The surface that the binder covers on Cas2, a CRISPR-associated endoribonuclease from Bacteroidota, is a set of strands with neighboring loops and a short helix. The binder is a 90-residue helical miniprotein that meets it mainly through its first and third helices. All structures and binding effects described here come from calculation, not measurement.

Target sequence: MHYVITYDIEDDRLRTQTAKVLQRFGCARVQKSVFVAAQLEKRYLLQLQTALHQLLAKRLKPGESLLVFPLRHEHAPEIFVLGHNNILTTFDDPPRKTLL

Starting binder: MKFSTFALLLGYMVENMMGYLEFFMKDKKILEKYENKMEKIFNEAMRKARKVRYDEDKLDDIADKYVKKLQRLFMKALRVIEEERKAAAQ

Co-folded model of the target and the binder:
Amino acid sequence: MHYVITYDIEDDRLRTQTAKVLQRFGCARVQKSVFVAAQLEKRYLLQLQTALHQLLAKRLKPGESLLVFPLRHEHAPEIFVLGHNNILTTFDDPPRKTLL
Amino acid sequence: MKFSTFALLLGYMVENMMGYLEFFMKDKKILEKYENKMEKIFNEAMRKARKVRYDEDKLDDIADKYVKKLQRLFMKALRVIEEERKAAAQ
């Protein structure tokens, strides 16, 4: 399943560490604090969530957060990507008939 | 980012956040309040983005600001759901 990850973290160092974890799991940056995980299997989602929790659980300040949104795959072909980010185009994974 | 990418990102976030709140939040008056706030944030973001439609750097800055606004509002709404769950567990 595809996922969108957004985070609201003020500390530059912690933001960089968060981005590195996301990139290690194959997530790609769409915007400064927005990443997309294309075709992420549940076992790797759980590993990603564990890694993010280990990094952030005692380091997030009040008002800071990270969110992981499941992207419904049937809408992925309708996501239009123009510009500087390859990852929204990776939602062009060959559509399954039930997902179109 | 391109304007079309900006619109898709912000629209996707609002749609997903509202869908989540509609599913879990029991107090429908409070739900409507958050939905109206998210709609106002989305519309304001779109108005500002249209003024700088072809300036990708300015669109990136607007996206950064309004993605954070939406995320912070959503986190406040999640606290309402948490309080509803506590009350139901009594």

Each candidate is made from, and compared with, the incumbent, the best design so far. Changes are always in the binder.

## Candidate 1

What does Asn16Val do in the first helix, where the asparagine touches target Phe69?

Prediction: It is favored by the calculation and becomes the incumbent. Valine keeps Phe69 and adds target Pro70, Ala76 and Ile79, while binder Phe74 also reaches Ile79. A compact nonpolar side chain probably suits this greasy patch better than an amide.

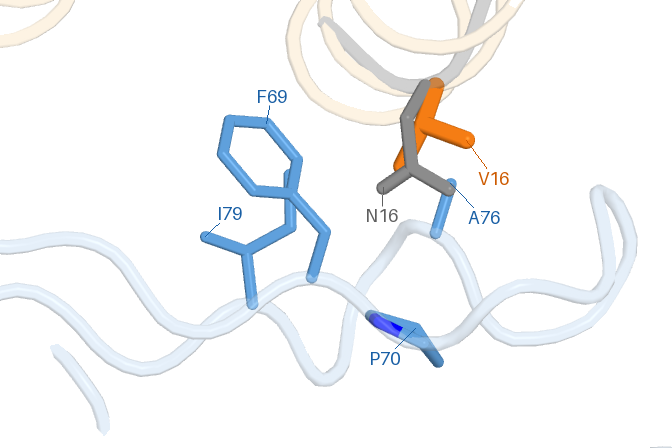
Asn16Val beside target Phe69, Pro70, Ala76 and Ile79, with the old side chain gray, the new one orange and target residues blue. In every panel, a dashed line is a polar contact in that particular model; the text counts only contacts that most of the models share.

## Candidate 2

Val16 now fills that patch, and third-helix Leu78 rests on target Val81. How does Val16Met/Leu78Glu fare?

Prediction: The calculation strongly disfavors it and finds no reliable binding arrangement. Methionine may crowd the patch, or glutamate may put a charge against a nonpolar surface.

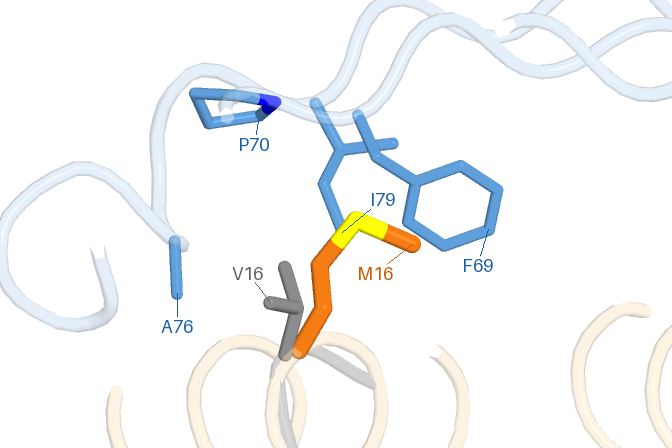
Val16Met overlaid on the earlier pose, near target Phe69, Pro70, Ala76 and Ile79.

## Candidate 3

What about Leu9Ile/Met13Gln/Phe74Leu? Leu9 touches target Val34, Met13 meets Thr6 and Phe69, and Phe74 lies against Leu67 and Ile79.

Prediction: This is heavily disfavored, with no dependable pose. Reshaping, adding polarity and shrinking all at once plausibly spoil the hydrophobic center of the interface.

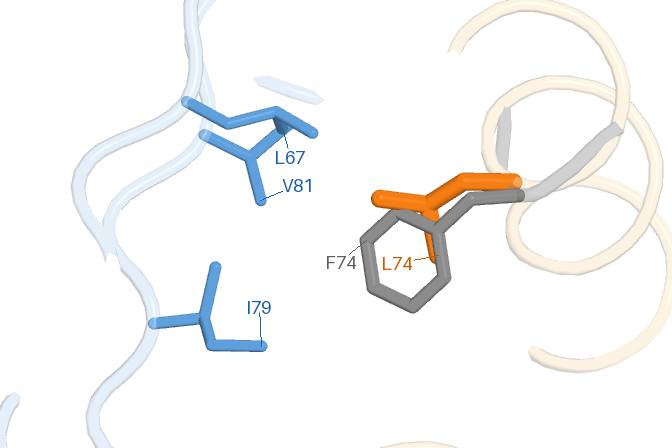
Phe74Leu overlaid on the earlier pose, near target Leu67, Ile79 and Val81.

## Candidate 4

Glu15 contacts target His73, Lys68 grazes Asp8, and Ile81 touches Phe91. What follows from Glu15Asp/Lys68Phe/Ile81Phe?

Prediction: It is disfavored by a wide margin, and the binder shifts. Phe68 meets target Asp8 and Ser33, but Asp15 and Phe81 have no lasting partners. Despite gains elsewhere, binder Leu9, Met13 and Val16 lose target Val34, Phe69 and Ala76 respectively, suggesting a poorer seat for the first helix.

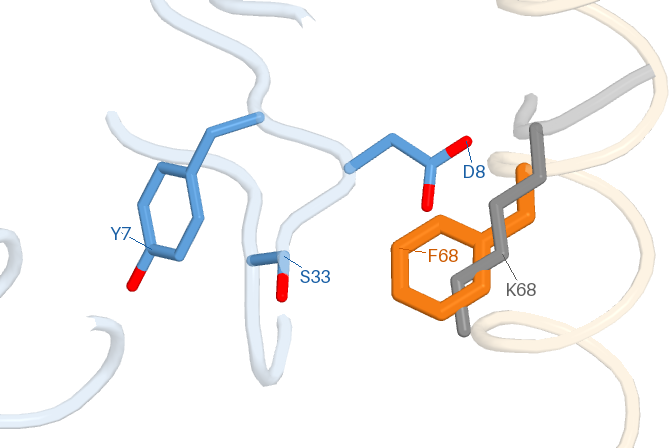
Lys68Phe with target Tyr7, Asp8 and Ser33.

## Candidate 5

How does Leu9Val/Tyr20Glu/Phe24Ala/Ala63Asn compare? Leu9 touches target Val34, Tyr20 covers Ala76, Pro77 and Ile79, Phe24 meets Pro77, and Ala63 brushes Gln31.

Prediction: The calculation strongly disfavors the set and cannot place it confidently. Removing the aromatic rings from the target's short helix is a likely cost, though no change is isolated.

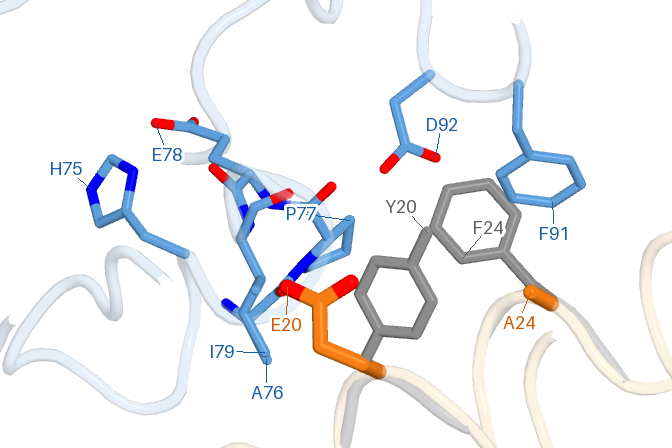
Tyr20Glu/Phe24Ala overlaid on the earlier pose, near target Ala76, Pro77 and Ile79.

## Candidate 6

What happens with Leu9Glu/Met13Gln/Lys86Ile? Leu9 and Met13 cover target Val34, Thr6 and Phe69, while Lys86 has no regular partner.

Prediction: It is sharply disfavored, and its pose is uncertain. Polar groups at 9 and 13 would probably shed water against the target's strands with little in return.

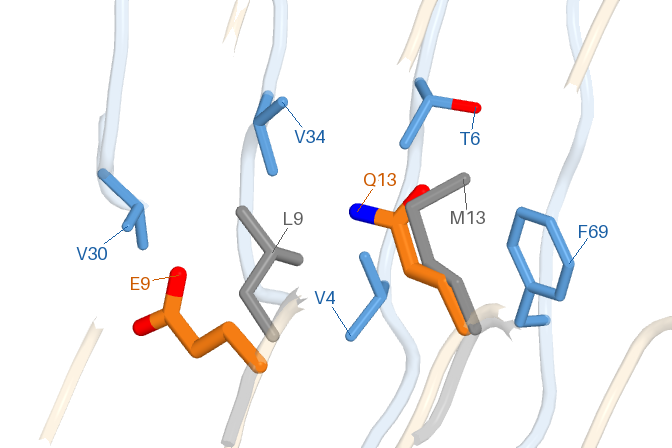
Leu9Glu/Met13Gln overlaid on the earlier pose, near target Val4, Thr6, Val30, Val34 and Phe69.

## Candidate 7

Val16 sits in the patch around target Phe69, Arg85 touches Phe91, and second-helix Lys37 makes no lasting contact. What does Val16Asn/Lys37Glu/Arg85Glu bring?

Prediction: The calculation disfavors it. Asn16 keeps Phe69 and hydrogen-bonds to the backbone of target Pro70 but gives up Ala76 and Ile79. Neither glutamate engages, and binder Asp61 loses a salt bridge to target Lys32. The new bond apparently cannot repay these losses.

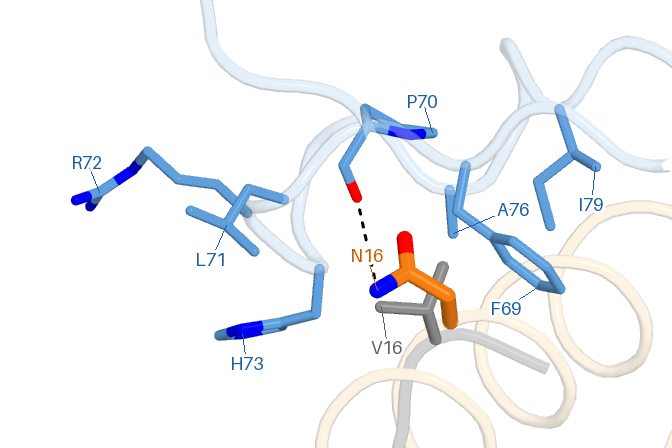
Val16Asn with target Phe69, Pro70, Ala76 and Ile79.

## Candidate 8

Tyr12 leans on target Leu71, Phe24 on Pro77 and Ile81 on Phe91. Where does Tyr12Gln/Phe24Tyr/Ile81Leu lead?

Prediction: Favored by the calculation, it becomes the incumbent. Gln12 and Tyr24 keep their partners and hydrogen-bond to those residues' backbones, while Leu81 loses steady contact. Adding polar bonds while retaining nonpolar contact may help, but the credit cannot be divided.

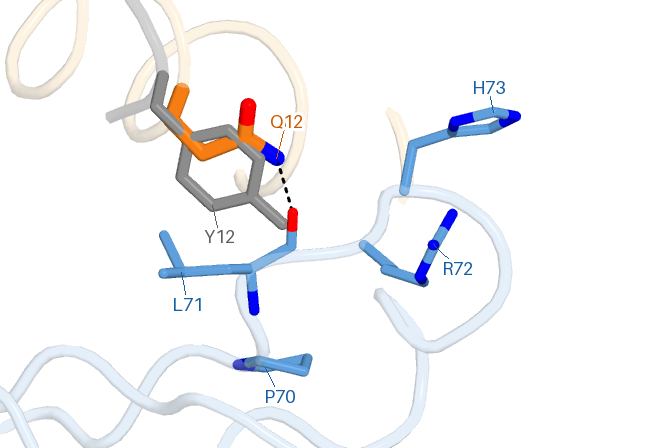
Tyr12Gln with target Pro70, Leu71, Arg72 and His73.

## Candidate 9

What does Thr5Leu/Met17Phe/Gly19Ala/Glu22Arg do to the first helix? Thr5 only skims target Val30, Met17 skims Leu67 and Ile79, Gly19 skims Ala76, and Glu22 has no regular partner.

Prediction: The calculation favors it, and these changes carry forward. Leu5 settles against Val30, and Phe17 against target Leu67, Phe69 and Ile79. Ala19 touches lightly, Arg22 stays free, and binder Glu15 gains a hydrogen bond to target His73. Larger nonpolar groups probably fill gaps, and alanine may steady the helix.

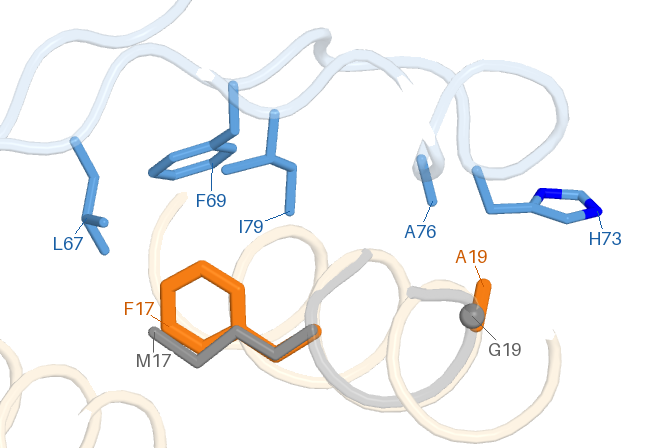
Met17Phe/Gly19Ala with target Leu67, Phe69, His73, Ala76 and Ile79.

## Candidate 10

Third-helix Arg79 has no steady hold on the target. Does Arg79Ser matter?

Prediction: The calculation is essentially indifferent, so the incumbent stays. Serine finds no partner either, suggesting that this position contributes little.

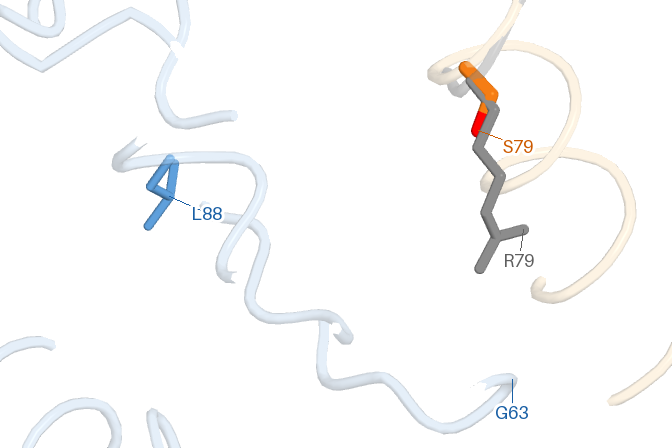
Arg79Ser with target Gly63 and Leu88.

## Candidate 11

Val16 nestles among target Phe69, His73, Ala76 and Ile79, Phe23 touches Pro77, and Asp64 grazes Gln31 and Lys32. How does Val16Tyr/Phe23Ala/Asp64Gly fare?

Prediction: It is strongly disfavored by the calculation. Tyr16 trades target Ala76 and Ile79 for Pro70 and Pro77, Ala23 meets Pro95, and Gly64 still grazes Gln31. Binder Phe17 loses Ile79, and the hydrogen bonds from binder Gln12 and Glu15 disappear. Tyrosine may be too bulky here, and glycine may loosen the third helix.

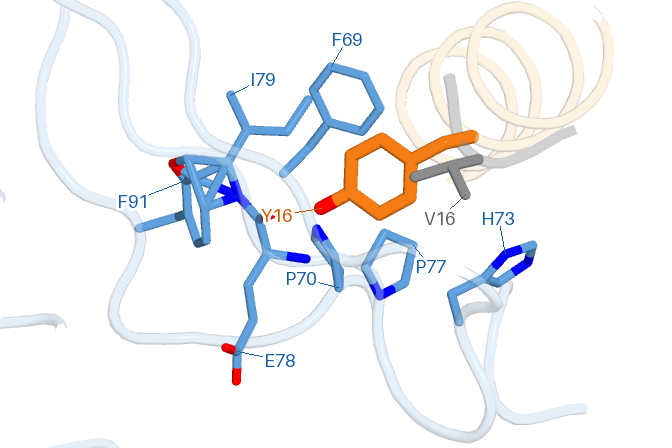
Val16Tyr with target Phe69, Pro70, His73, Pro77 and Ile79.

## Candidate 12

What about Tyr24Leu/Arg72Gly/Glu82Gln/Lys86Asn? Tyr24 touches and hydrogen-bonds to target Pro77, Arg72 forms salt bridges with Asp8 and Glu10, Glu82 brushes Ile87, and Lys86 is unengaged.

Prediction: This set is disfavored. Leu24 and Gln82 meet target Phe91, while Gly72 and Asn86 hold nothing. Losing the charge pairing and the ring on Pro77 probably outweighs the new contacts.

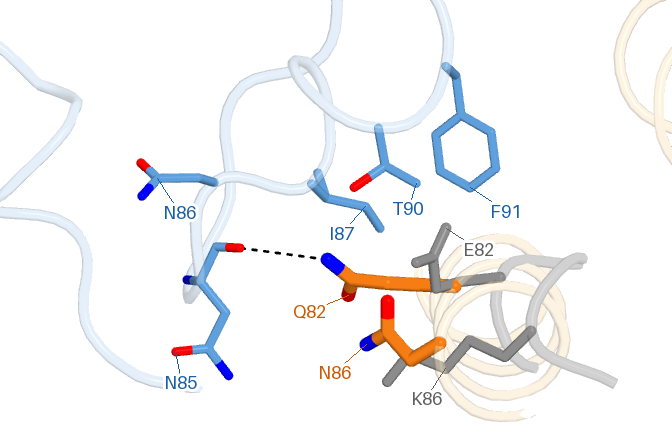
Glu82Gln/Lys86Asn with target Ile87, Thr90 and Phe91.

## Candidate 13

Val16 and Phe17 cover the area around target Phe69, and Gln71 hydrogen-bonds to the side chains and backbones of Thr6 and Ser65. What follows from Val16Asn/Phe17Leu/Gln71Met?

Prediction: The calculation disfavors it. Asn16 again exchanges target Ala76 and Ile79 for a bond to Pro70, and Leu17 only skims Leu67 and Ile79. Met71 spreads over both strands without hydrogen-bonding. Thinner nonpolar cover and unsatisfied polar groups could each contribute.

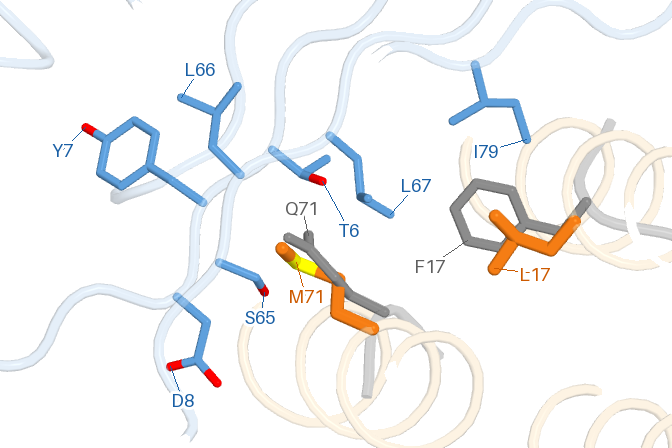
Gln71Met/Phe17Leu with target Thr6, Ser65, Leu67 and Ile79.

## Candidate 14

In the third helix, Asp60 grazes target Gln31, Asp64 grazes Gln31 and Lys32, and Val67 rests on Thr6 and Val34. What does Asp60Glu/Asp64Ser/Val67Glu do?

Prediction: It is heavily disfavored and yields no trustworthy pose. Burying a charge at 67 is a plausible cause, although that change is not tested alone.

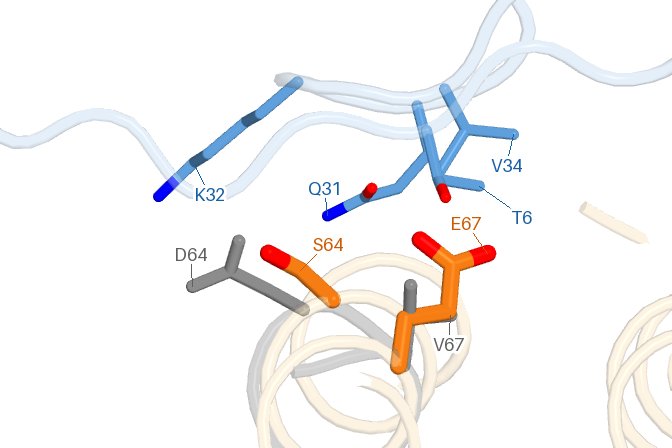
Val67Glu/Asp64Ser overlaid on the earlier pose, near target Thr6, Gln31, Lys32 and Val34.

## Candidate 15

Glu82 makes glancing contact with target Ile87. How does Glu82Thr compare?

Prediction: It is neither favored nor disfavored, and the incumbent remains. Threonine brushes target Leu88 instead, and binder Tyr24 loses its hydrogen bond to target Pro77. That bond therefore seems to count for little.

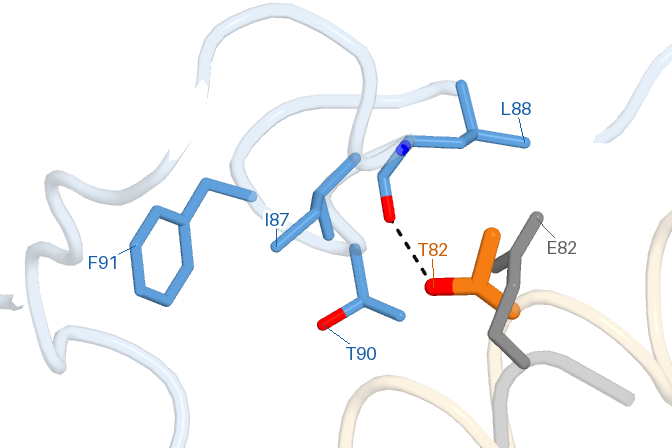
Glu82Thr with target Ile87, Leu88, Thr90 and Phe91.

## Candidate 16

Leu5 touches target Val30, and Phe17 lies against Leu67, Phe69 and Ile79. What comes of Leu5Tyr/Phe17Ala?

Prediction: The calculation disfavors it by a large margin. Tyr5 keeps Val30, but Ala17 retains only a faint touch on Ile79. The gap left by the ring is the likelier cause, consistent with the poor contact of leucine there.

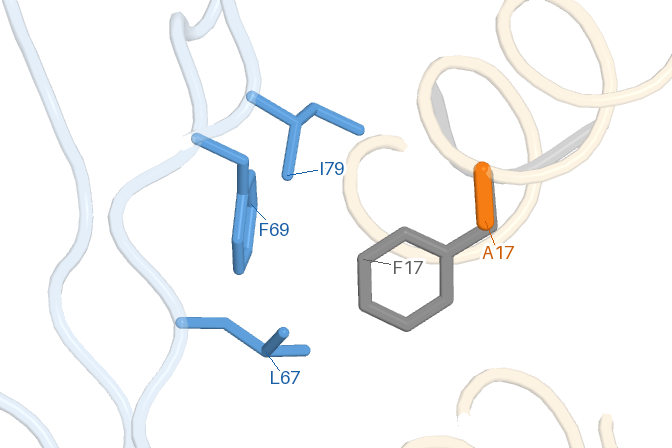
Phe17Ala with target Leu67, Phe69 and Ile79.

## Candidate 17

Gln12 touches target Leu71 and hydrogen-bonds to its backbone, while Phe23 meets Pro77. How does Gln12Ala/Phe23Ala fare?

Prediction: It is favored by the calculation and takes over as incumbent. Ala12 only grazes Leu71, Ala23 loses contact, and binder Glu15 and Tyr24 lose their hydrogen bonds to the target. The contacts do not explain the gain; alanine's preference for helices might.

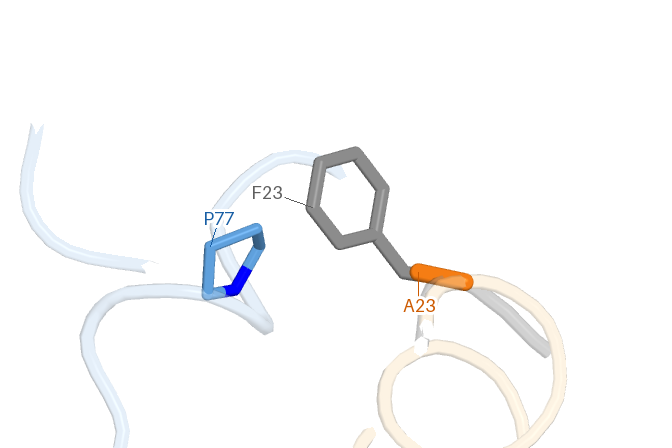
Phe23Ala with target Pro77.

## Candidate 18

Gln71 hydrogen-bonds to target Thr6 and Ser65 and touches Leu67. What does Gln71His do?

Prediction: The calculation rates it about level, leaving the incumbent in place. Histidine loses the backbone bonds but keeps those to the side chains, and adds contact with target Tyr7 and Leu66. Either polar residue seems able to serve these hydroxyl groups.

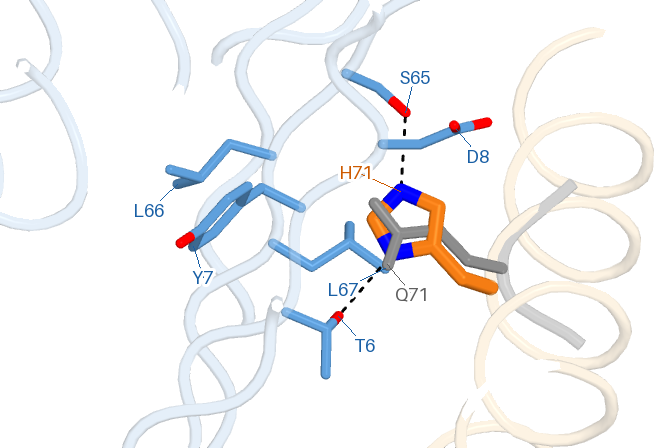
Gln71His with target Thr6, Tyr7, Ser65, Leu66 and Leu67.

## Candidate 19

Asp64 hydrogen-bonds to target Gln31, and Arg72 forms a salt bridge with Asp8. What about Asp64Glu/Arg72Trp?

Prediction: The pair is disfavored by the calculation. Glu64 switches to a salt bridge with target Lys32, Trp72 finds no partner, and binder Val67 loses target Val34. As with glycine at 72, leaving the acidic patch without its arginine may be costly.

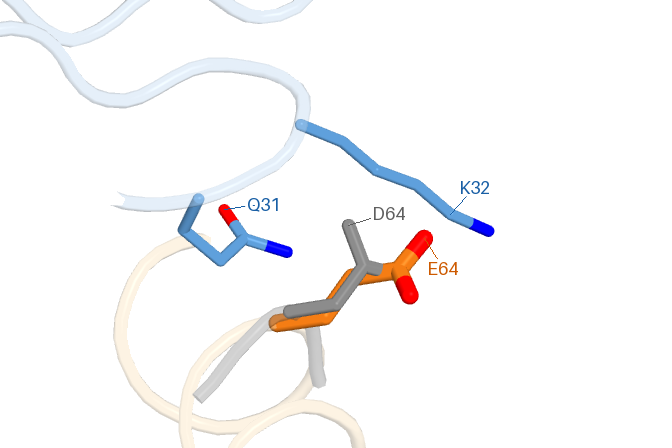
Asp64Glu with target Gln31 and Lys32.

## What the predictions favor

The best design overall is candidate 17, strongly favored over the start by the calculation and with a confidently predicted interface. It carries Thr5Leu/Tyr12Ala/Asn16Val/Met17Phe/Gly19Ala/Glu22Arg/Phe23Ala/Phe24Tyr/Ile81Leu.

Final binder: MKFSLFALLLGAMVEVFMAYLRAYMKDKKILEKYENKMEKIFNEAMRKARKVRYDEDKLDDIADKYVKKLQRLFMKALRVLEEERKAAAQ

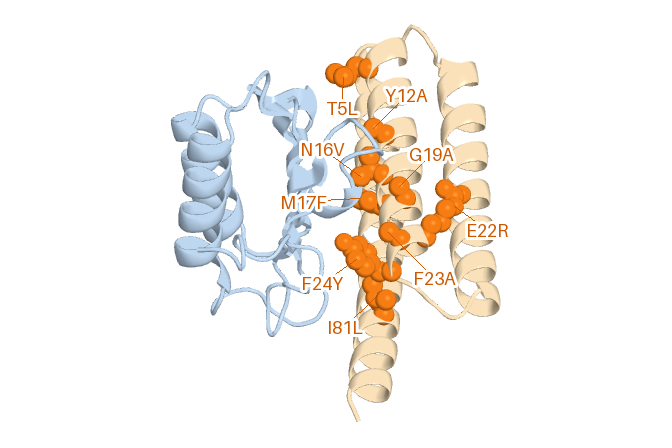
The final complex, with the target pale blue, the binder pale orange and side chains that differ from the start as orange spheres.

The predictions favor a close-fitting hydrophobic center over target Leu67, Phe69, Ala76 and Ile79. Compact valine at binder position 16 has the clearest support, with Met13, Phe17 and Phe74 beside it. Binder Leu5, Leu9 and Val67 cover target Val30 and Val34, aromatic rings at binder 20 and 24 cover target Pro77, and binder Leu78 meets target Val81.

Polar partners are favored at particular spots: glutamine or histidine at binder 71 for target Thr6 and Ser65, and arginine at binder 72 for target Asp8. Binder positions 12 and 23 accept alanine, while 79 and 82 appear tolerant.

Though the evidence comes mostly from combined changes, the predictions argue against charges at binder 9, 20, 67 and 78, polar or bulky residues at 16, smaller ones at 17, and giving up nonpolar contact for an extra hydrogen bond.